Student: How does an antibody grip a site where acidic and basic side chains sit side by side, mixed with hydrophobic ones? The target is a restriction endonuclease from Hyphomicrobiales, possibly just one domain of it.

Target sequence: MATEAPPISVDSQFTFEFFGRDALALSDTQNSLQKLVPSIGLLQKVQHRLIQLDDLSWRDFEVLIAEMLEADGYSVELMRGTKDDGVDVVAVKDFGVMGLMKSIWQAKKNHIDRKVGLSTVRELADTRLELKASKAFIVTTSFLTHGALQRVERDKFLLGKVDRDDLDKWIDRTLRSDI

Starting antibody Fv: VH: EVQLVQSGAEVKKPGASVKVSCKASGYTFTDYIIYWVRQAPGQGLEWIGEIDPKDGYTNFNEKFKSRATLTVDTSTSTAYLELSSLRSEDTAVYYCARQGGLEYWGQGTLVTVSS VL: DIQMTQSPSSLSASVGDRVTITCKASQNVNIVLAWFQQKPGKAPKGLIRSATTLQSGVPSRFSGSGSGTDFTLTISSLQPEDFATYYCQQSYGFPYTFGQGTKVEIK

Backbone model:
Amino acid sequence: MATEAPPISVDSQFTFEFFGRDALALSDTQNSLQKLVPSIGLLQKVQHRLIQLDDLSWRDFEVLIAEMLEADGYSVELMRGTKDDGVDVVAVKDFGVMGLMKSIWQAKKNHIDRKVGLSTVRELADTRLELKASKAFIVTTSFLTHGALQRVERDKFLLGKVDRDDLDKWIDRTLRSDI
Amino acid sequence: EVQLVQSGAEVKKPGASVKVSCKASGYTFTDYIIYWVRQAPGQGLEWIGEIDPKDGYTNFNEKFKSRATLTVDTSTSTAYLELSSLRSEDTAVYYCARQGGLEYWGQGTLVTVSS
Amino acid sequence: DIQMTQSPSSLSASVGDRVTITCKASQNVNIVLAWFQQKPGKAPKGLIRSATTLQSGVPSRFSGSGSGTDFTLTISSLQPEDFATYYCQQSYGFPYTFGQGTKVEIK
Repeated sequence: MATEAPPISVDSQFTFEFFGRDALALSDTQNSLQKLVPSIGLLQKVQHRLIQLDDLSWRDFEVLIAEMLEADGYSVELMRGTKDDGVDVVAVKDFGVMGLMKSIWQAKKNHIDRKVGLSTVRELADTRLELKASKAFIVTTSFLTHGALQRVERDKFLLGKVDRDDLDKWIDRTLRSDI
Repeated sequence: EVQLVQSGAEVKKPGASVKVSCKASGYTFTDYIIYWVRQAPGQGLEWIGEIDPKDGYTNFNEKFKSRATLTVDTSTSTAYLELSSLRSEDTAVYYCARQGGLEYWGQGTLVTVSS
Repeated sequence: DIQMTQSPSSLSASVGDRVTITCKASQNVNIVLAWFQQKPGKAPKGLIRSATTLQSGVPSRFSGSGSGTDFTLTISSLQPEDFATYYCQQSYGFPYTFGQGTKVEIK
């Protein structure tokens, strides 16, 4: 069978979590994760100016992020019922001999002048460790404060950011390459 | 309703320090960064710095970094600006303002520095 | 530092006139630009956020446009209560900076 290794604790300190259709069904179905099927439709609507990025609902913003991550070759799960500092998207990619890489994504849909502060980044760093993710990302329709950016750069192999400038580039790249 | 109420006018001599308070109400104090801005008589607006009440993180315009201190007291929802080594050119109205809702400014605190 | 340059520095106009104030950034600030109104002896009041978004309670005769480096505040039909100094402010790049101001006088 596809998951012939026994279900292992995804909380092992030296083991990346297995995050695929079959592995997740066996080990993680009891957790707070809920699967949603991303749709390319939101990405196309934003590209064609039918919807402005700022007009998206919080939920549609999460779906947009999931669509772009799927287009980049990740297996993606949307989270539900998280706290303010919780994980909104989980993305896993198989890098062959490098193994499975789990990333967690926290979405902050803010007014462009409401920047994401240092405390949010610190909470995400703690959550990455708790969930044993390979890397954790803040994605926002705004920007990070100077201190938040410094914190992300300090731990750049474990933390990342996607701000408003990055989002515009990411959307353009995703649509140009294969969708 | 969001309000920012500042302490009263101050008169100081050169070399002294001043501490201006900014009491916030009508919202969750720790959810928003507080800006400090000043305006010398007949002049434009100048950003001094910011403080995040959630964790005390501060960031300053380099012009003020050596003389300005920003603090908060979350139990009273109050932000403070302290400016030391005052000079006559520090005479200005000092404002606090809330990030992300740019219509929420304190009423201003006049600080006059004279011998 | 990102410099914000407003034009004109001052103007006089009649009630009912269309007034246009421009703000130019020395480098890209995306749409992270706000417009403020300040009357003598009062704190500044935010009019526009994110270049184009009208703040609650601000009359619809005020509008903002632009992105990147070139921004405009427009008052479609000037009213006597619009006598004030107007400032743009960028909060895209550190340190945050204001334009030098535009004084609007009513004839």

Tutor: It has to suit one charge without offending its neighbour. The target's D113, R114 and K115 share a loop, with I112, F143 and the helical L118 and D165 also at the site. Numbering runs sequentially along each chain. All structures here are modelled, so every effect on binding is a prediction.

Student: In the first trial, how does light I31K change affinity?

Tutor: It probably leaves it unchanged. The isoleucine in CDR-L1 rests against the target's I112, while lysine only grazes it, suggesting that this contact contributes little. The start remains the working design.

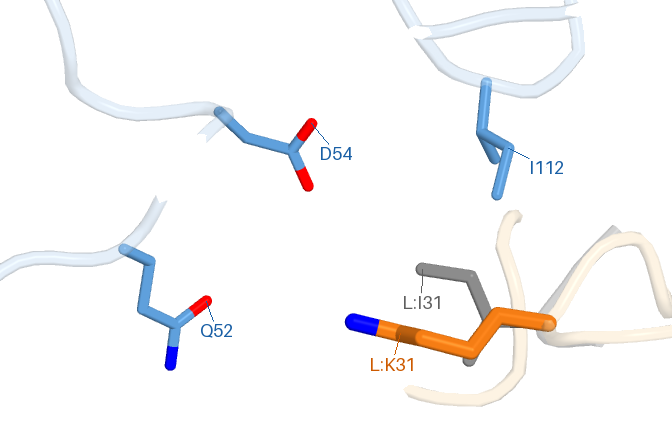
Light I31K near target Q52, D54 and I112, with the old side chain gray, the new one orange and target residues blue. Dashes in these pictures mark polar contacts in a single prediction; the text follows the consensus of the predictions, so the two can differ.

Student: Summarise the consequence of heavy G56D, heavy Q99D and light T53S together.

Tutor: Enhanced binding is predicted, and all three swaps enter the working design. Heavy 56 and light 53 have no lasting target contact before or after. In CDR-H3, heavy Q99 brushes the target's D113 and K115, and aspartate also brushes R114. An acid may suit those basic neighbours, but no swap can be credited alone.

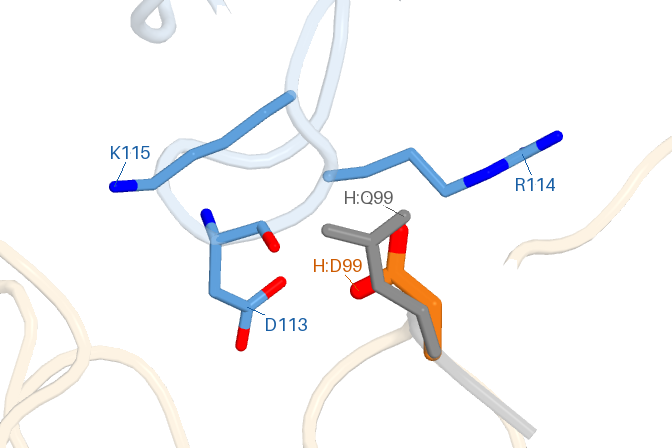
Heavy Q99D beside target D113, R114 and K115.

Student: Evaluate heavy D31N with light S50V.

Tutor: Predicted affinity falls sharply, so neither is kept. Heavy D31 had a backbone hydrogen bond to the target's R114, and light S50 lay lightly against I112 and D113. The variant has no reliable pose. Lost charge or a branched valine crowding the loop could be responsible.

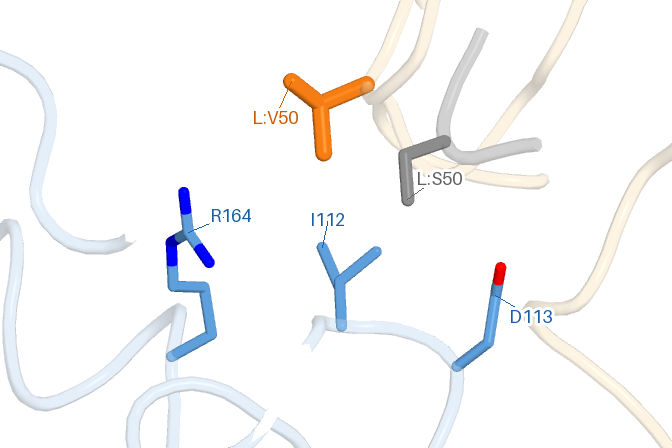
Light S50V with target I112, D113 and R164.

Student: How does light I31K affect the current working design?

Tutor: Affinity probably stays about the same, and isoleucine is retained. This time lysine does lie against the target's I112, presumably using its hydrocarbon stem as a substitute.

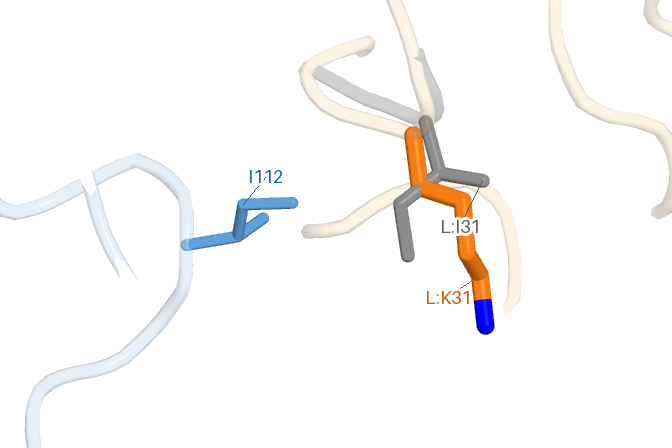
Light I31K next to target I112.

Student: Summarise the effect of heavy D31Q, light I31V and light S91E.

Tutor: Greatly reduced binding is expected, and the set is dropped. The old residues contacted the target's R114, I112 and K115 respectively, but the variant cannot be placed with confidence. Glutamate at light 91 in CDR-L3 might be repelled by the target's D113, though the trial does not isolate it.

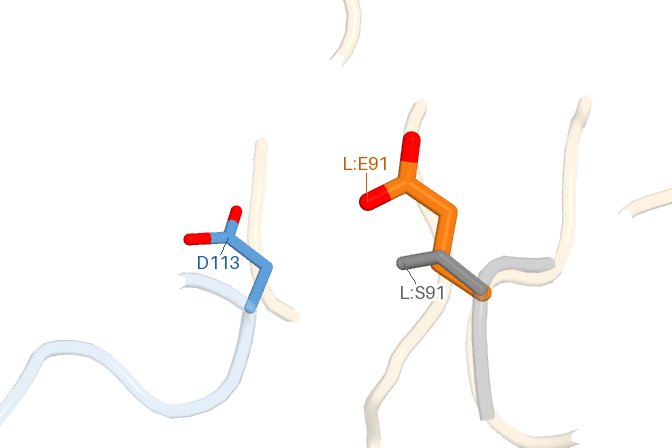
Light S91E laid onto the earlier design's pose, near target D113.

Student: Evaluate light F94L.

Tutor: Computed affinity drops steeply, so phenylalanine stays. Its ring in CDR-L3 lies against the target's H146, and with leucine no dependable pose emerges. Leucine is hydrophobic too, so I infer that the ring's flat shape or reach matters.

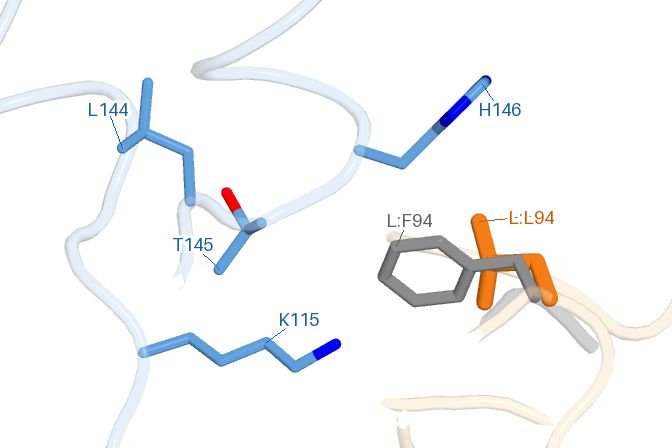
Light F94L laid onto the earlier design's pose, with target K115, L144, T145 and H146.

Student: How does heavy D55W change affinity?

Tutor: It probably lowers it a great deal, and is rejected. This CDR-H2 aspartate nestles against the target's S119 and hydrogen bonds to its backbone. Tryptophan leaves the pose uncertain, plausibly because it is far bulkier and has no side-chain oxygen to accept that bond.

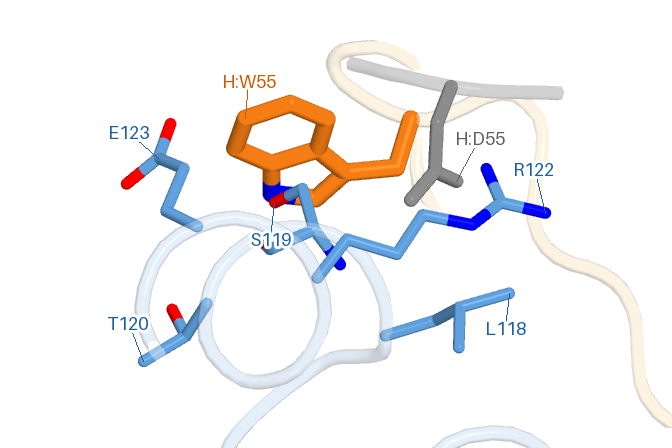
Heavy D55W laid onto the earlier design's pose, with target L118, S119, T120, R122 and E123.

Student: Summarise what heavy G101A does.

Tutor: Binding is predicted to be essentially unaltered, and glycine remains. Its backbone hydrogen bond to the target's D113 gives way to a glancing contact from alanine, so that bond appears dispensable.

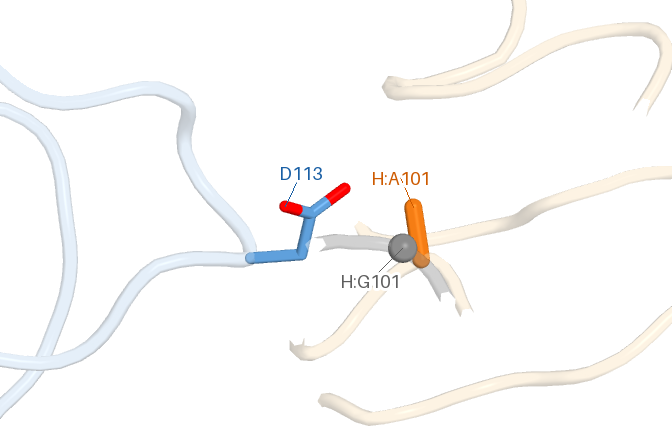
Heavy G101A beside target D113.

Student: Evaluate heavy Y57L.

Tutor: Modelled affinity decreases greatly, and the swap is discarded. The CDR-H2 tyrosine covers the target's L118 and G147 and hydrogen bonds to the G147 backbone. The leucine variant finds no convincing pose. A purely hydrophobic, branched side chain may fit poorly beside that polar backbone.

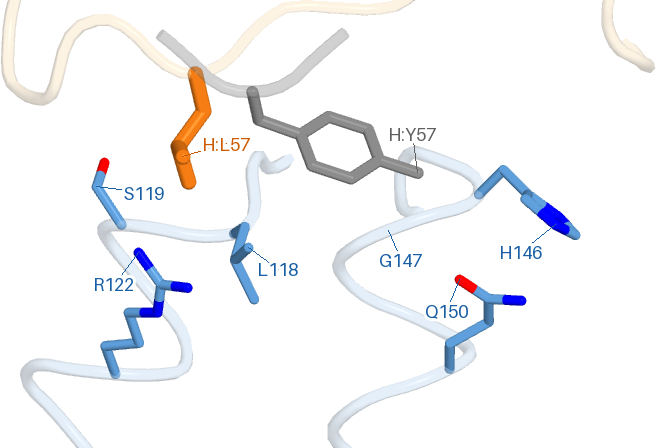
Heavy Y57L with target L118, S119, R122, H146, G147 and Q150.

Student: How does heavy G100L change affinity?

Tutor: It probably lowers it, so glycine is kept. Glycine only skims the target's D113 and R114, whereas leucine presses against both. Meanwhile light V32 loses contact with D113, and light Y92 loses its backbone hydrogen bond to K115. The added bulk seems to nudge the target loop away from the light chain.

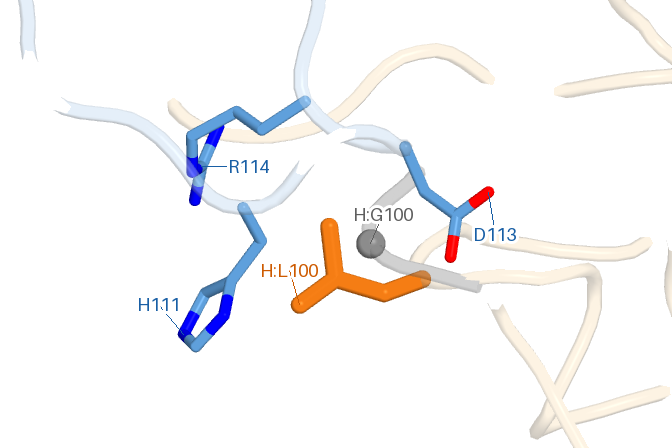
Heavy G100L with target H111, D113 and R114.

Student: Summarise the consequence of heavy I33D, heavy D52T and light S91I.

Tutor: Much weaker binding is predicted, and none is carried forward. Heavy I33 and D52 made only faint contact with the target's T145 and G117 respectively, while light S91 bonded through its backbone to K115. The new pose is unreliable. Enlarging light 91 is again a suspect, but either heavy swap could be to blame.

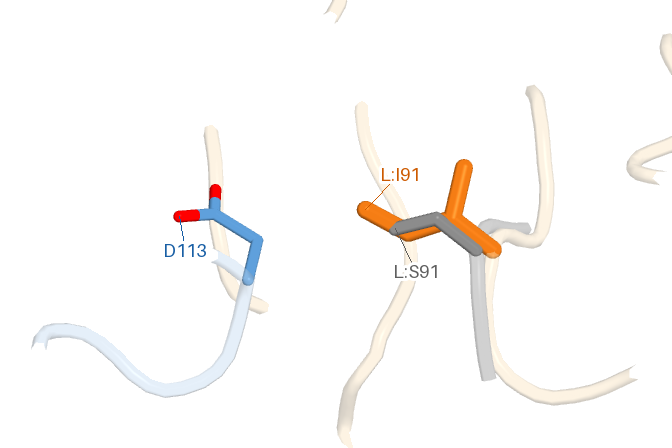
Light S91I laid onto the earlier design's pose, near target D113.

Student: Evaluate heavy Y57D with heavy E103D.

Tutor: Predicted affinity increases, and both join the working design. Aspartate at heavy 57 keeps the contact with the target's L118 but gives up those with G147. Heavy 103 makes no persistent contact in either form. The contacts do not explain the gain, and neither swap is isolated. Still, the ring is evidently not essential here, so leucine's problem may have been its shape or lack of polarity.

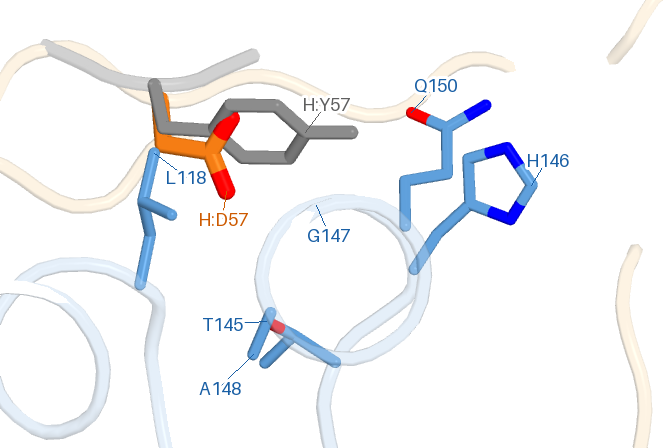
Heavy Y57D with target L118, T145, H146, G147, A148 and Q150.

Student: How does light P95T change affinity?

Tutor: It probably raises it, and threonine enters the working design. Neither residue steadily touches the target. However, light G93 gains a backbone hydrogen bond to the target's K115, while light Y96 loses contact with K115 and heavy N59 with H146. Removing proline's constraint may let CDR-L3 settle better around the lysine.

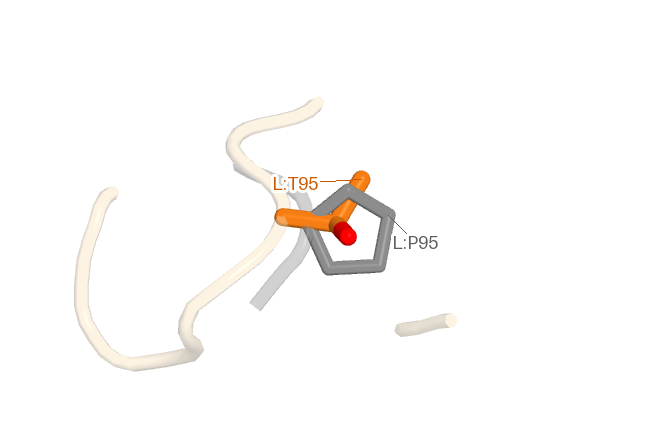
Light P95T, with no target residue close enough to be drawn.

Student: Summarise the effect of heavy D99N.

Tutor: Little change in binding is expected, so aspartate stays. In the working design it forms a salt bridge with the target's R114 but sits close to the like-charged D113. Asparagine gives up both and just grazes R114. Heavy D31 and Y32 pick up contacts with R114, heavy N59 hydrogen bonds to H146, and light R49 is no longer close to the similarly charged R114. The gains and losses seem to cancel.

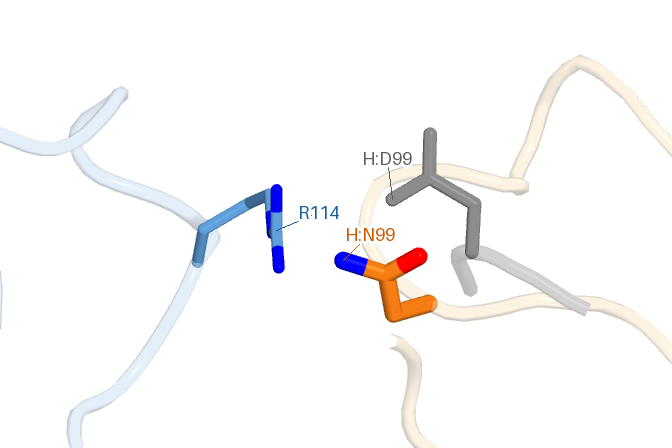
Heavy D99N beside target R114.

Student: Evaluate light I31Y.

Tutor: No discernible effect on affinity is predicted, and it is not adopted. Tyrosine keeps the contact with the target's I112, leans on R164, and hydrogen bonds to D54 and R164. Those bonds may merely replace ones these charged residues would make with water.

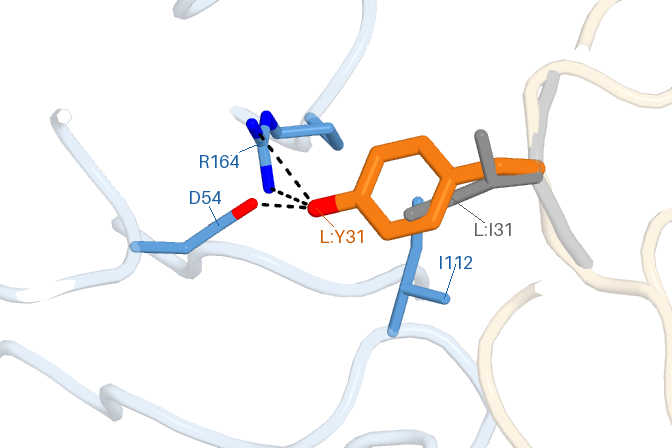
Light I31Y with target D54, I112 and R164.

Student: How do light I31F, S91Q and Y92F together change affinity?

Tutor: They probably lower it greatly, and all are dropped. Light 31 still meets the target's I112, light 91 and 92 keep their backbone bonds to K115, and F92 still touches F143. But without the hydroxyl, light 92 loses its hydrogen bond and contact with D165. Light R49 also leaves H111, and heavy D99 is no longer close to D113. The missing hydroxyl is a plausible cause, as is the larger residue at light 91.

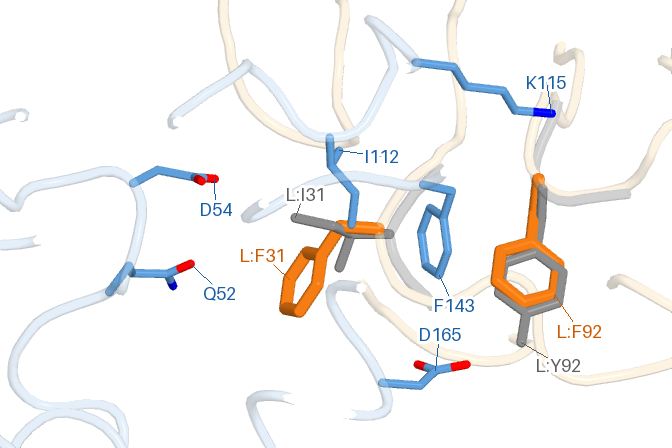
Light Y92F and I31F with target Q52, D54, I112, K115, F143 and D165.

Student: Summarise what light I31V does alone.

Tutor: Predicted binding is about the same, and isoleucine stays. Valine preserves the contact with the target's I112, so this position seems to need no particular length.

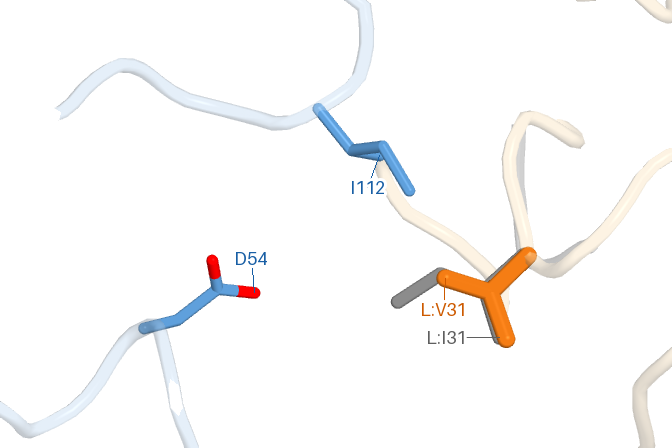
Light I31V near target D54 and I112.

Student: Which design comes out best, and what does this target want?

Tutor: The best carries heavy G56D, Y57D, Q99D and E103D with light T53S and P95T. It is predicted to bind far better than the start, with a confidently modelled interface.

Final sequence: VH: EVQLVQSGAEVKKPGASVKVSCKASGYTFTDYIIYWVRQAPGQGLEWIGEIDPKDDDTNFNEKFKSRATLTVDTSTSTAYLELSSLRSEDTAVYYCARDGGLDYWGQGTLVTVSS VL: DIQMTQSPSSLSASVGDRVTITCKASQNVNIVLAWFQQKPGKAPKGLIRSATSLQSGVPSRFSGSGSGTDFTLTISSLQPEDFATYYCQQSYGFTYTFGQGTKVEIK

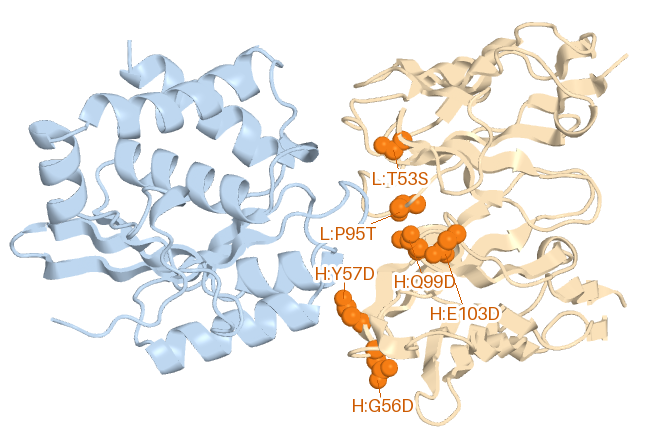
The whole final complex, with the target pale blue, the binder pale orange and side chains that differ from the start as orange spheres.

Tutor: The predictions favor a CDR-L3 whose backbone at light 91 to 93 hydrogen bonds to the target's K115, with threonine rather than proline at light 95. They favor an aromatic ring at light 94 against H146 and L149. Light Y92 bridging F143 and D165, and a small serine at light 91, look worth keeping, although both were changed only alongside other swaps. Light N30, V32 and R49, all untested, add a hydrogen bond to D165, hydrophobic contact with I112 and F143, and a salt bridge to D113.

On the heavy chain, they favor a compact hydrogen-bond acceptor at 55 for the target's S119 backbone, aspartate or tyrosine at 57 beside L118, and glycine at 100. Heavy 99 accepts aspartate or asparagine, and light 31 tolerates varied side chains. The swaps to avoid are bulk at heavy 55 or 100 and leucine at heavy 57 or light 94.